# Reading a nanobody interface on a CdiI domain protein

A methionine on one of the target's helices lay among aromatic side chains of the starting nanobody, with acidic helical surfaces and a tryptophan-bearing loop elsewhere in the site. The target was a CdiI immunity protein domain-containing protein from Mesorhizobium, possibly just one domain of it. All structures and binding outcomes here were computed, not measured.

Target sequence: MTDAVEDTEEPISAILLNQRYRNHLIGYFSWVSSFQEQREYQATVPLVHVPHEAFNQWEDYASDRILDHYVEPVFSKDEQEALRAFRDVWNSASDDTPQRLPSLEELIGTESWERLRIAAEKALEVFMRRGPFDWDREEFPMH

Starting nanobody: EVQLVESGGGVVQPGGSLRLSCVASRISIKYAWMAWYRQTPGNQRDWLATIFGSGRKFYADSVKGRFTVSRDNAKNTVYLQMNSLRPEDTALYYCRDVSGSYWGQGTLVTVSS

A model of the two together, with the target as the first chain:
Amino acid sequence: MTDAVEDTEEPISAILLNQRYRNHLIGYFSWVSSFQEQREYQATVPLVHVPHEAFNQWEDYASDRILDHYVEPVFSKDEQEALRAFRDVWNSASDDTPQRLPSLEELIGTESWERLRIAAEKALEVFMRRGPFDWDREEFPMH
Amino acid sequence: EVQLVESGGGVVQPGGSLRLSCVASRISIKYAWMAWYRQTPGNQRDWLATIFGSGRKFYADSVKGRFTVSRDNAKNTVYLQMNSLRPEDTALYYCRDVSGSYWGQGTLVTVSS
């Protein structure tokens, strides 16, 4: 059965939008933190350059402007700190990566790619203290 | 459509154990982000455990050390092993495919003497 979403009359709330971005970030941290998942991703979609996706998805979810909107109650203070800590490592990895981005297998085992994986793992551990939230129902009513 | 069917719920005494199963159809759970939740009347669903595609597992503090999530890819099934059960574990338990936002219909666990 296909779920039909009718949203032409009401914009999505800021709370629900942040819940969805938070879930996307958990998924992102999960696959970036695991070379096994990175390899599976590359094997499943061979026309996609997975190292580019590791950088592009972060910019899609968490550009500097977007990060300012990730606030309580959806993002705890610890989760906000974890995003900024990951961003610092992401920026360093982006700066250290060759002008032409190498293949995934060339990056696995490098110091900069290992630092990125570890930073994603640390962020995942912080976010998984509370786990994922609902995609379609607000969990944080504002009175 | 995607279906998740939970089973294995029942009535058990405090200190007892149960194993819940979640059989998936129309999706492969191999490498899927799967989770278990529970719900008591009048409350929102509480997240309990997650197993990621990598096989990494995470637990809410309330169940850490007592509950174990696992996966059998050949059976397309996710499990929740629940040990040292307490009356406050009484709830309707749900399996979820988090990425697809699919839920099962739930299986009831009652812990009472």
């Amino acid at each position: 059965m296909t779920d039909a979403v009718e949203d032409t009359e009401e914009p999505i709330s800021a709370i629900l939008l942040n819940q969805r971005y938070r879930n996307h970030l958990i998924g992102y941290f999960s696959w970036v933190s695991s070379f096994q998942e990175q390899r599976e991703y590359q094997a499943t979609v061979p026309l996609v350059h997975v190292p580019h996706e590791a950088f592009n998805q972060w910019e899609d979810y968490a550009s500097d402007r977007i990060l300012d909107h990730y606030v309580e109650p959806v993002f705890s203070k610890d989760e906000q700190e974890a995003l900024r800590a990951f961003r610092d490592v992401w920026n360093s990895a982006s700066d250290d990566t060759p002008q032409r981005l190498p293949s995934l297998e060339e990056l696995i085992g490098t110091e900069s790619w290992e630092r990125l994986r570890i930073a994603a793992e640390k962020a995942l551990e912080v976010f998984m203290r509370r786990g994922p939230f609902d995609w379609d129902r607000e969990e944080f009513p504002m009175h | 459509e995607v279906q998740l069917v939970e089973s294995g719920g029942g009535v058990v005494q405090p200190g007892g154990s149960l194993r819940l199963s979640c059989v998936a159809s129309r999706i492969s759970i191999k490498y899927a982000w799967m989770a278990w939740y529970r719900q008591t009347p009048g409350n929102q669903r509480d997240w309990l455990a997650t197993i990621f595609g990598s096989g990494r597992k995470f637990y809410a503090d309330s169940v850490k050390g007592r509950f174990t999530v696992s996966r059998d890819n050949a059976k397309n099934t996710v499990y929740l092993q629940m040990n040292s059960l307490r009356p406050e574990d009484t709830a309707l338990y749900y399996c979820r495919d988090v990425s697809g936002s699919y839920w099962g219909q739930g299986t009831l666990v009652t812990v009472s003497s």

Numbering runs sequentially along each chain, without an antibody scheme, and residues belong to the binder unless marked as the target's. Each mutant was compared with the parent sequence, meaning the best design up to that point.

## CDR1 and CDR2 against the helices

In terms of predicted binding, W33F with R56Y was a large step backward. In CDR1, W33 had rested against target N23, I26, G27 and P132, while R56 in CDR2 only grazed target E121 and L124. The mutant could not be placed reliably, so its contacts were unknown. Phenylalanine may have covered too little of the surface that tryptophan spanned, but neither change was tested alone.

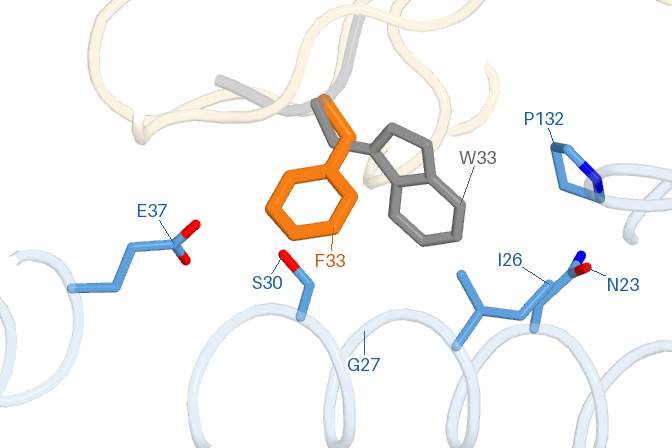
W33F laid onto the parent's pose near target N23, I26, G27 and P132, with the old side chain gray, the new one orange and target residues blue. In every panel, a dashed line is a polar contact in that particular model; only those that persist from model to model count as bonds in the text.

The effect of F52I on modelled binding was strongly detrimental. F52 in CDR2 had bridged target I26 and S30 on one side and target L124 and M128 on the other. With isoleucine, no dependable complex emerged. Both side chains are hydrophobic, which suggested that the ring's reach and flat shape mattered.

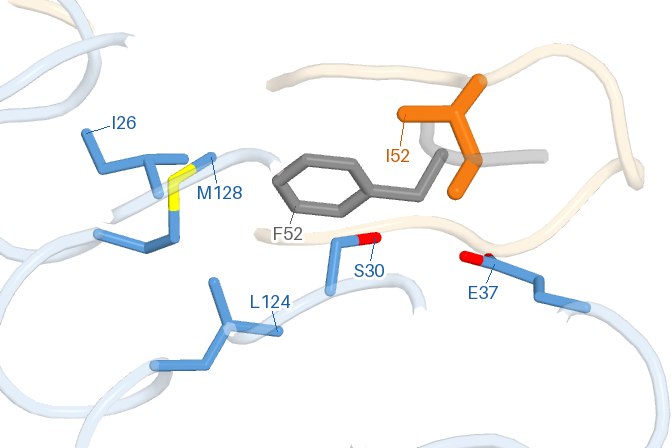
F52I beside target I26, S30, L124 and M128.

With Y31L and R56K together, predicted affinity was raised. L31 in CDR1 still lay against target E40, though without tyrosine's hydrogen bond. Where arginine had made little contact, K56 formed a salt bridge with target E121 and hydrogen bonds to the side chain and backbone of target S33. These plausibly outweighed the nearby positive charge of target R117, although the credit could not be divided between the changes. Both entered the parent sequence.

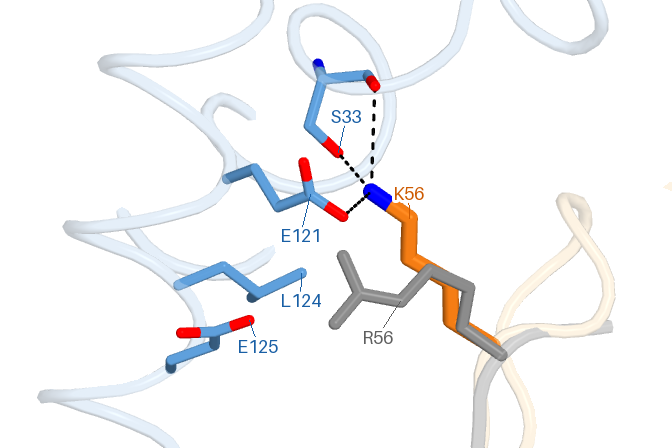
R56K beside target S33, E121, L124 and E125.

The computed binding call for G53N with F58D was a large loss. In CDR2, G53 had skimmed target Q36 and E37, and F58 had covered target L124, E125 and M128. The mutant's placement was uncertain. Aspartate would remove a hydrophobic ring and bring negative charge near target E125, but the asparagine could also have contributed.

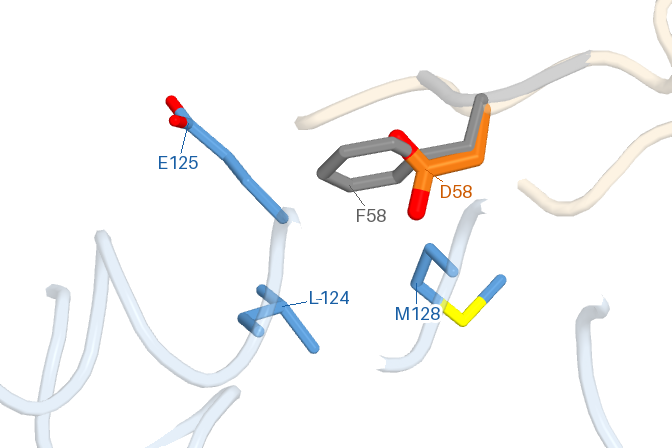
F58D laid onto the parent's pose near target L124, E125 and M128.

What F52P with S54K produced was much weaker predicted binding. F52 had occupied the hydrophobic patch, and S54 in CDR2 had hydrogen-bonded to target E37. No trustworthy pose showed what replaced these contacts. Proline removes the ring and constrains the backbone, while lysine may have been too long for serine's place despite its complementary charge.

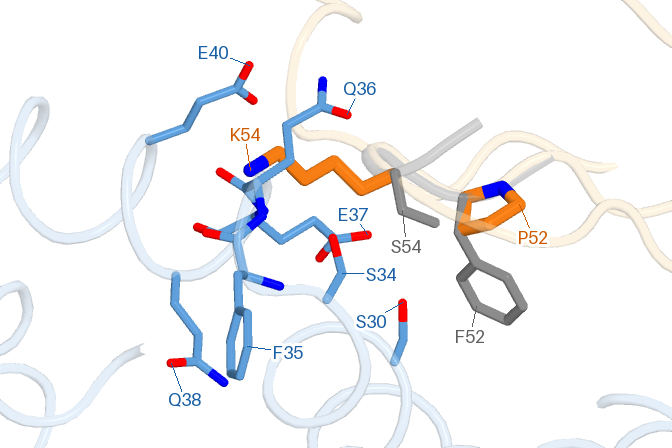
F52P and S54K laid onto the parent's pose near target S30, Q36, E37 and E40.

## The hydrophobic patch and the tryptophan loop

For modelled binding, F52L with R96Y was a step backward from the parent sequence. L52 kept contact with target L124 but lost target I26, S30 and M128. In CDR3, Y96 only brushed target D134 and W135, much as arginine had, and framework Y37 gained a hydrogen bond to the backbone of target P132. The reduced packing at position 52 seemed the likelier cause, consistent with F52I.

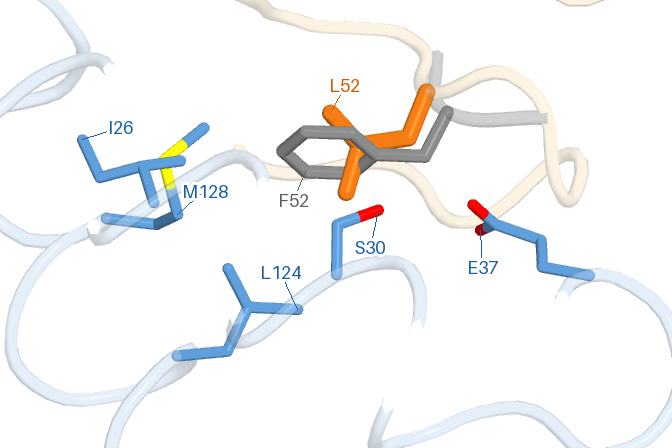
F52L beside target I26, S30, L124 and M128.

The predicted effect of S99K on binding was favorable. This CDR3 position made only glancing contact with target W135 before and after, so the contacts did not explain the gain. Longer-range attraction to the acidic target was one possibility. K99 was carried forward.

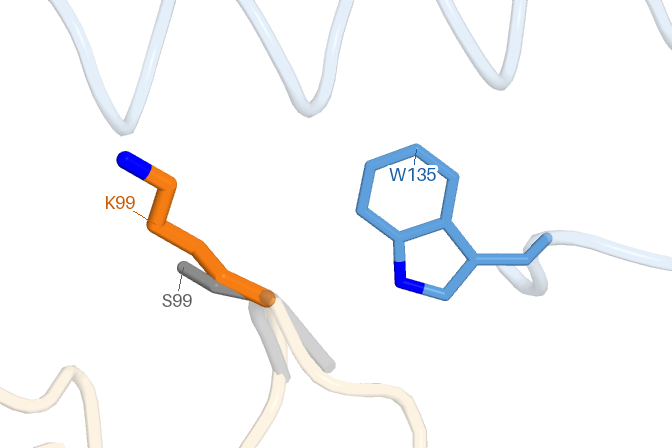
S99K beside target W135.

With R96W, computed affinity was neither appreciably raised nor lowered. Tryptophan settled against target W135, which arginine had hardly reached, and Y37 gained a hydrogen bond to the backbone of target P132. However, framework Q44 lost its packing against target R137, and the G53 backbone lost a hydrogen bond to target E37. The gains and losses may have cancelled, and the parent sequence kept R96.

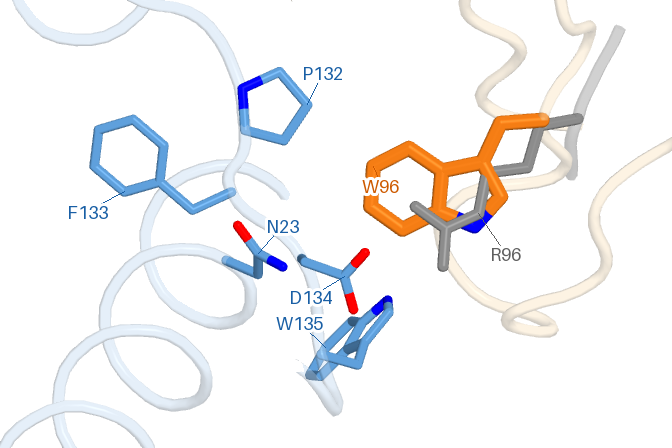
R96W beside target P132, F133, D134 and W135.

## The acidic edge and its neighbors

The modelled call for S54K with R96F was a large loss of binding. S54 had sat against target E37 and hydrogen-bonded to it through the backbone, while R96 had scarcely met target W135. The mutant had no reliable pose. S54K had now appeared in two such mutants, which cast suspicion on it without isolating it.

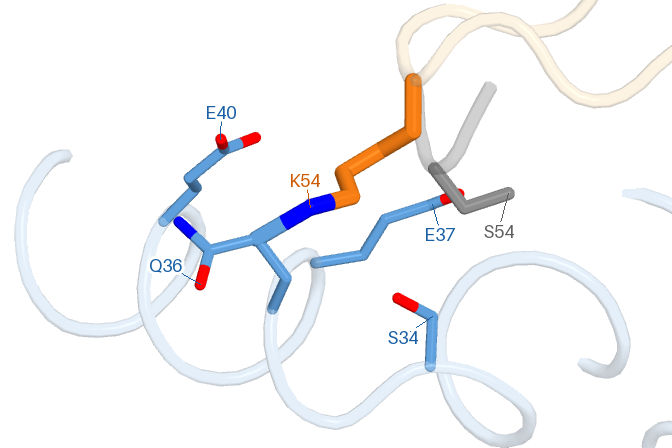
S54K beside target S34, Q36, E37 and E40.

G53T produced weaker predicted binding. Glycine's backbone hydrogen bond to target E37 disappeared, and threonine only skirted target Q36, E37 and E40. L31 also came away from target E40. A branched side chain probably hindered the close approach that glycine allowed.

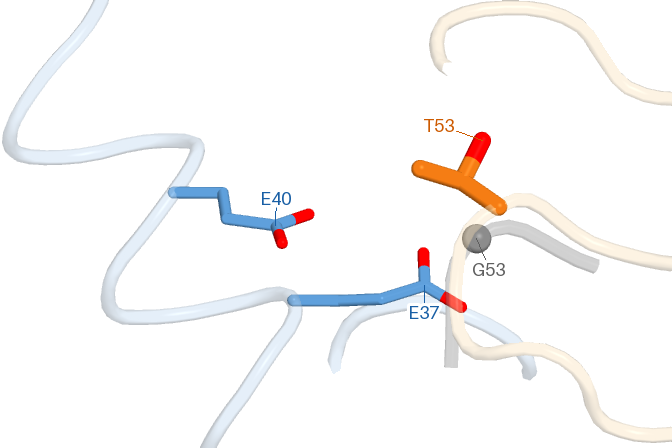
G53T beside target E37 and E40.

In terms of computed binding, S54A with F58H was a long step backward. A54 retained the backbone hydrogen bond to target E37 and lay against target Q36 and E37. H58 kept target M128 but lost target L124 and E125, and K56 lost its bond to the backbone of target S33. The smaller, more polar ring looked the likelier culprit, though the two changes were not separated.

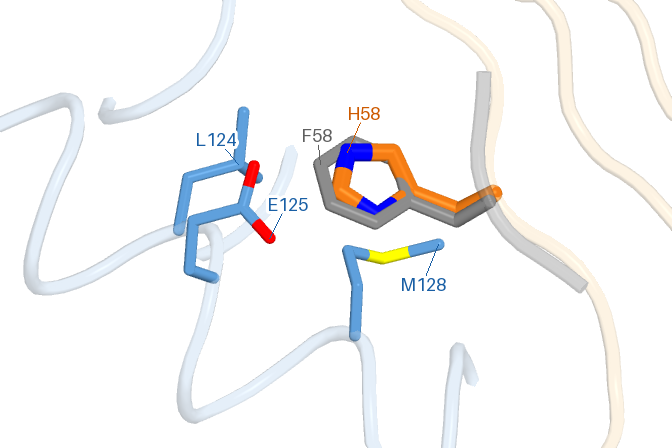
F58H beside target L124, E125 and M128.

The effect of L31M with R96E on predicted binding was favorable. Leucine had leaned on target E40 alone, whereas the longer, flexible methionine also reached target Q36 and E37. E96 stayed at the fringe of target W135, like arginine, and the G53 backbone lost its bond to target E37. Broader packing offered a reasonable explanation, but an effect of the charge reversal could not be excluded. Both changes joined the parent sequence.

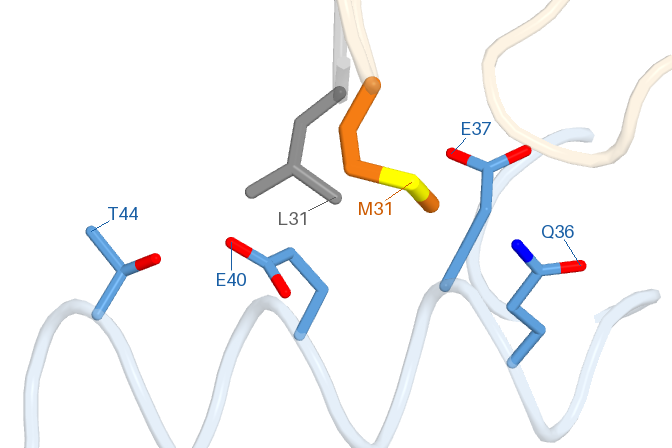
L31M beside target Q36, E37, E40 and T44.

With S54R, modelled affinity was lowered. Serine's packing and backbone bond with target E37 gave way to faint contact with target Q36 and E37. K56 gained a salt bridge to target E125 and moved clear of target R117, but lost its hydrogen bonds to target S33. Arginine's bulk apparently displaced the loop, an interpretation that also fitted the S54K mutants.

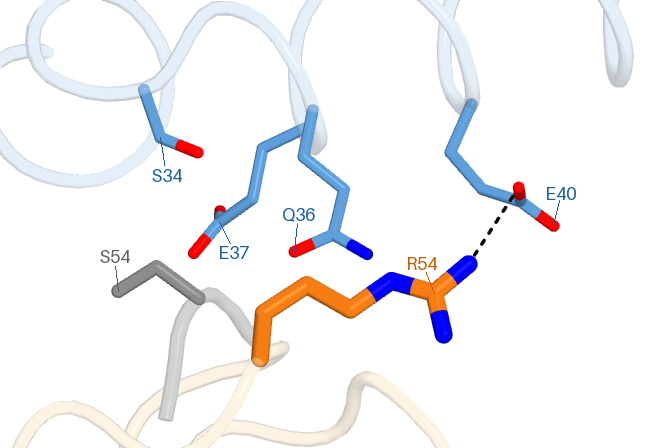
S54R beside target S34, Q36, E37 and E40.

The predicted binding call for G53A with F58G was a large loss. A53 gained packing and a backbone hydrogen bond with target E37. G58, however, gave up target L124 and E125 and hardly reached target M128. M31 also lost contact with target E37, and K56 lost its salt bridge to target E121. Removing the ring probably dominated, but alanine's own effect remained unknown.

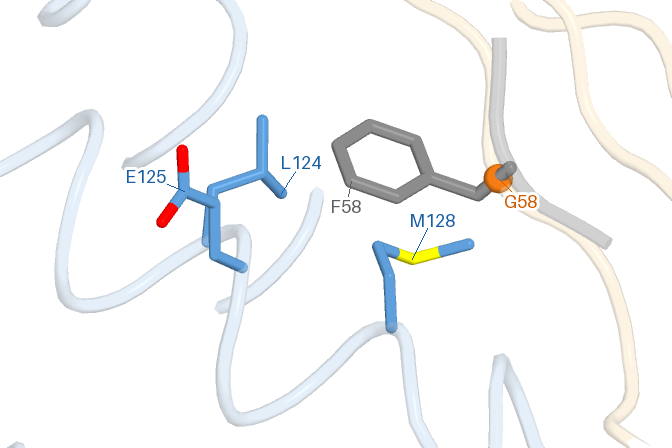
F58G beside target L124, E125 and M128.

What G53N produced on its own was much weaker computed binding. Glycine had lightly touched target Q36 and E37, and asparagine did little more with target E37 and E40. Elsewhere, M31 packing and the S54 backbone bond to target E37 were lost, and W33 left target P132 as V98 in CDR3 gained it. The added side chain seemed to unsettle its neighbors, so the earlier G53N and F58D result could not be blamed on aspartate alone.

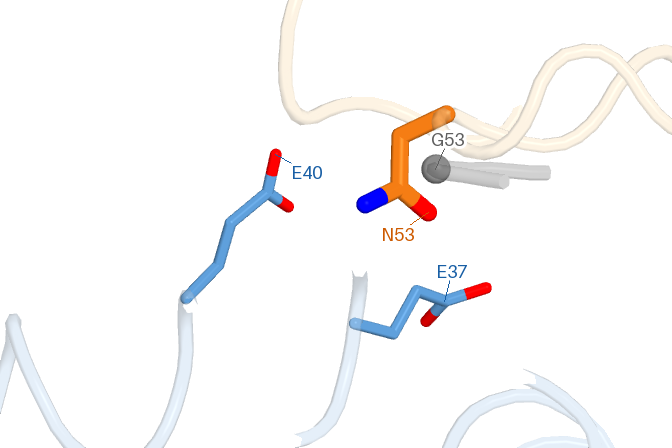
G53N beside target E37 and E40.

## The whole interface

The best design carried Y31M, R56K, R96E and S99K. It was predicted to bind far better than the starting nanobody, and its interface was modelled with confidence.

Final nanobody: EVQLVESGGGVVQPGGSLRLSCVASRISIKMAWMAWYRQTPGNQRDWLATIFGSGKKFYADSVKGRFTVSRDNAKNTVYLQMNSLRPEDTALYYCEDVKGSYWGQGTLVTVSS

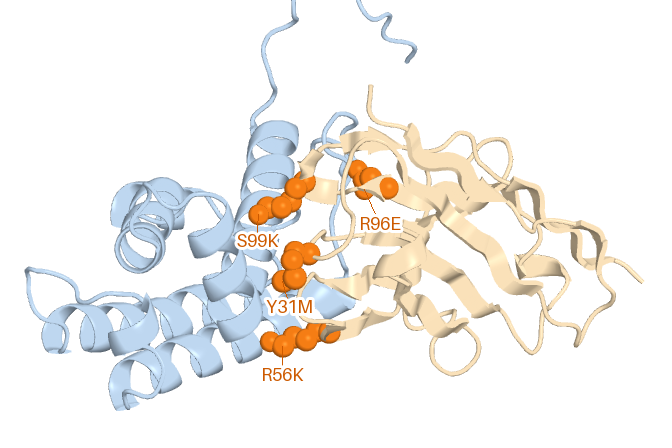
The final complex, with the target pale blue, the binder pale orange and side chains that differ from the start as orange spheres.

The predictions favored an aromatic core: F52 and F58 around target L124 and M128, and W33 against target N23, I26, G27 and P132. Every mutant that replaced one of these rings fared worse, although only position 52 was tested alone. Framework W47 and CDR2 T50 also met target M128, and V98 held target W135 through packing and a backbone hydrogen bond, but none of these was varied.

Around that core, the favored designs had a flexible methionine at 31 along target Q36, E37 and E40, and a lysine at 56 reaching target S33 and E121, each introduced with a second change. Lysine at 99 helped without a clear contact, while position 96 showed no clear preference of its own. Near target E37, the predictions favored glycine at 53 and a small residue such as serine at 54. They argued against shrinking the aromatic core or adding bulk to this CDR2 turn, even with a positive charge that seemed to suit the acidic surface.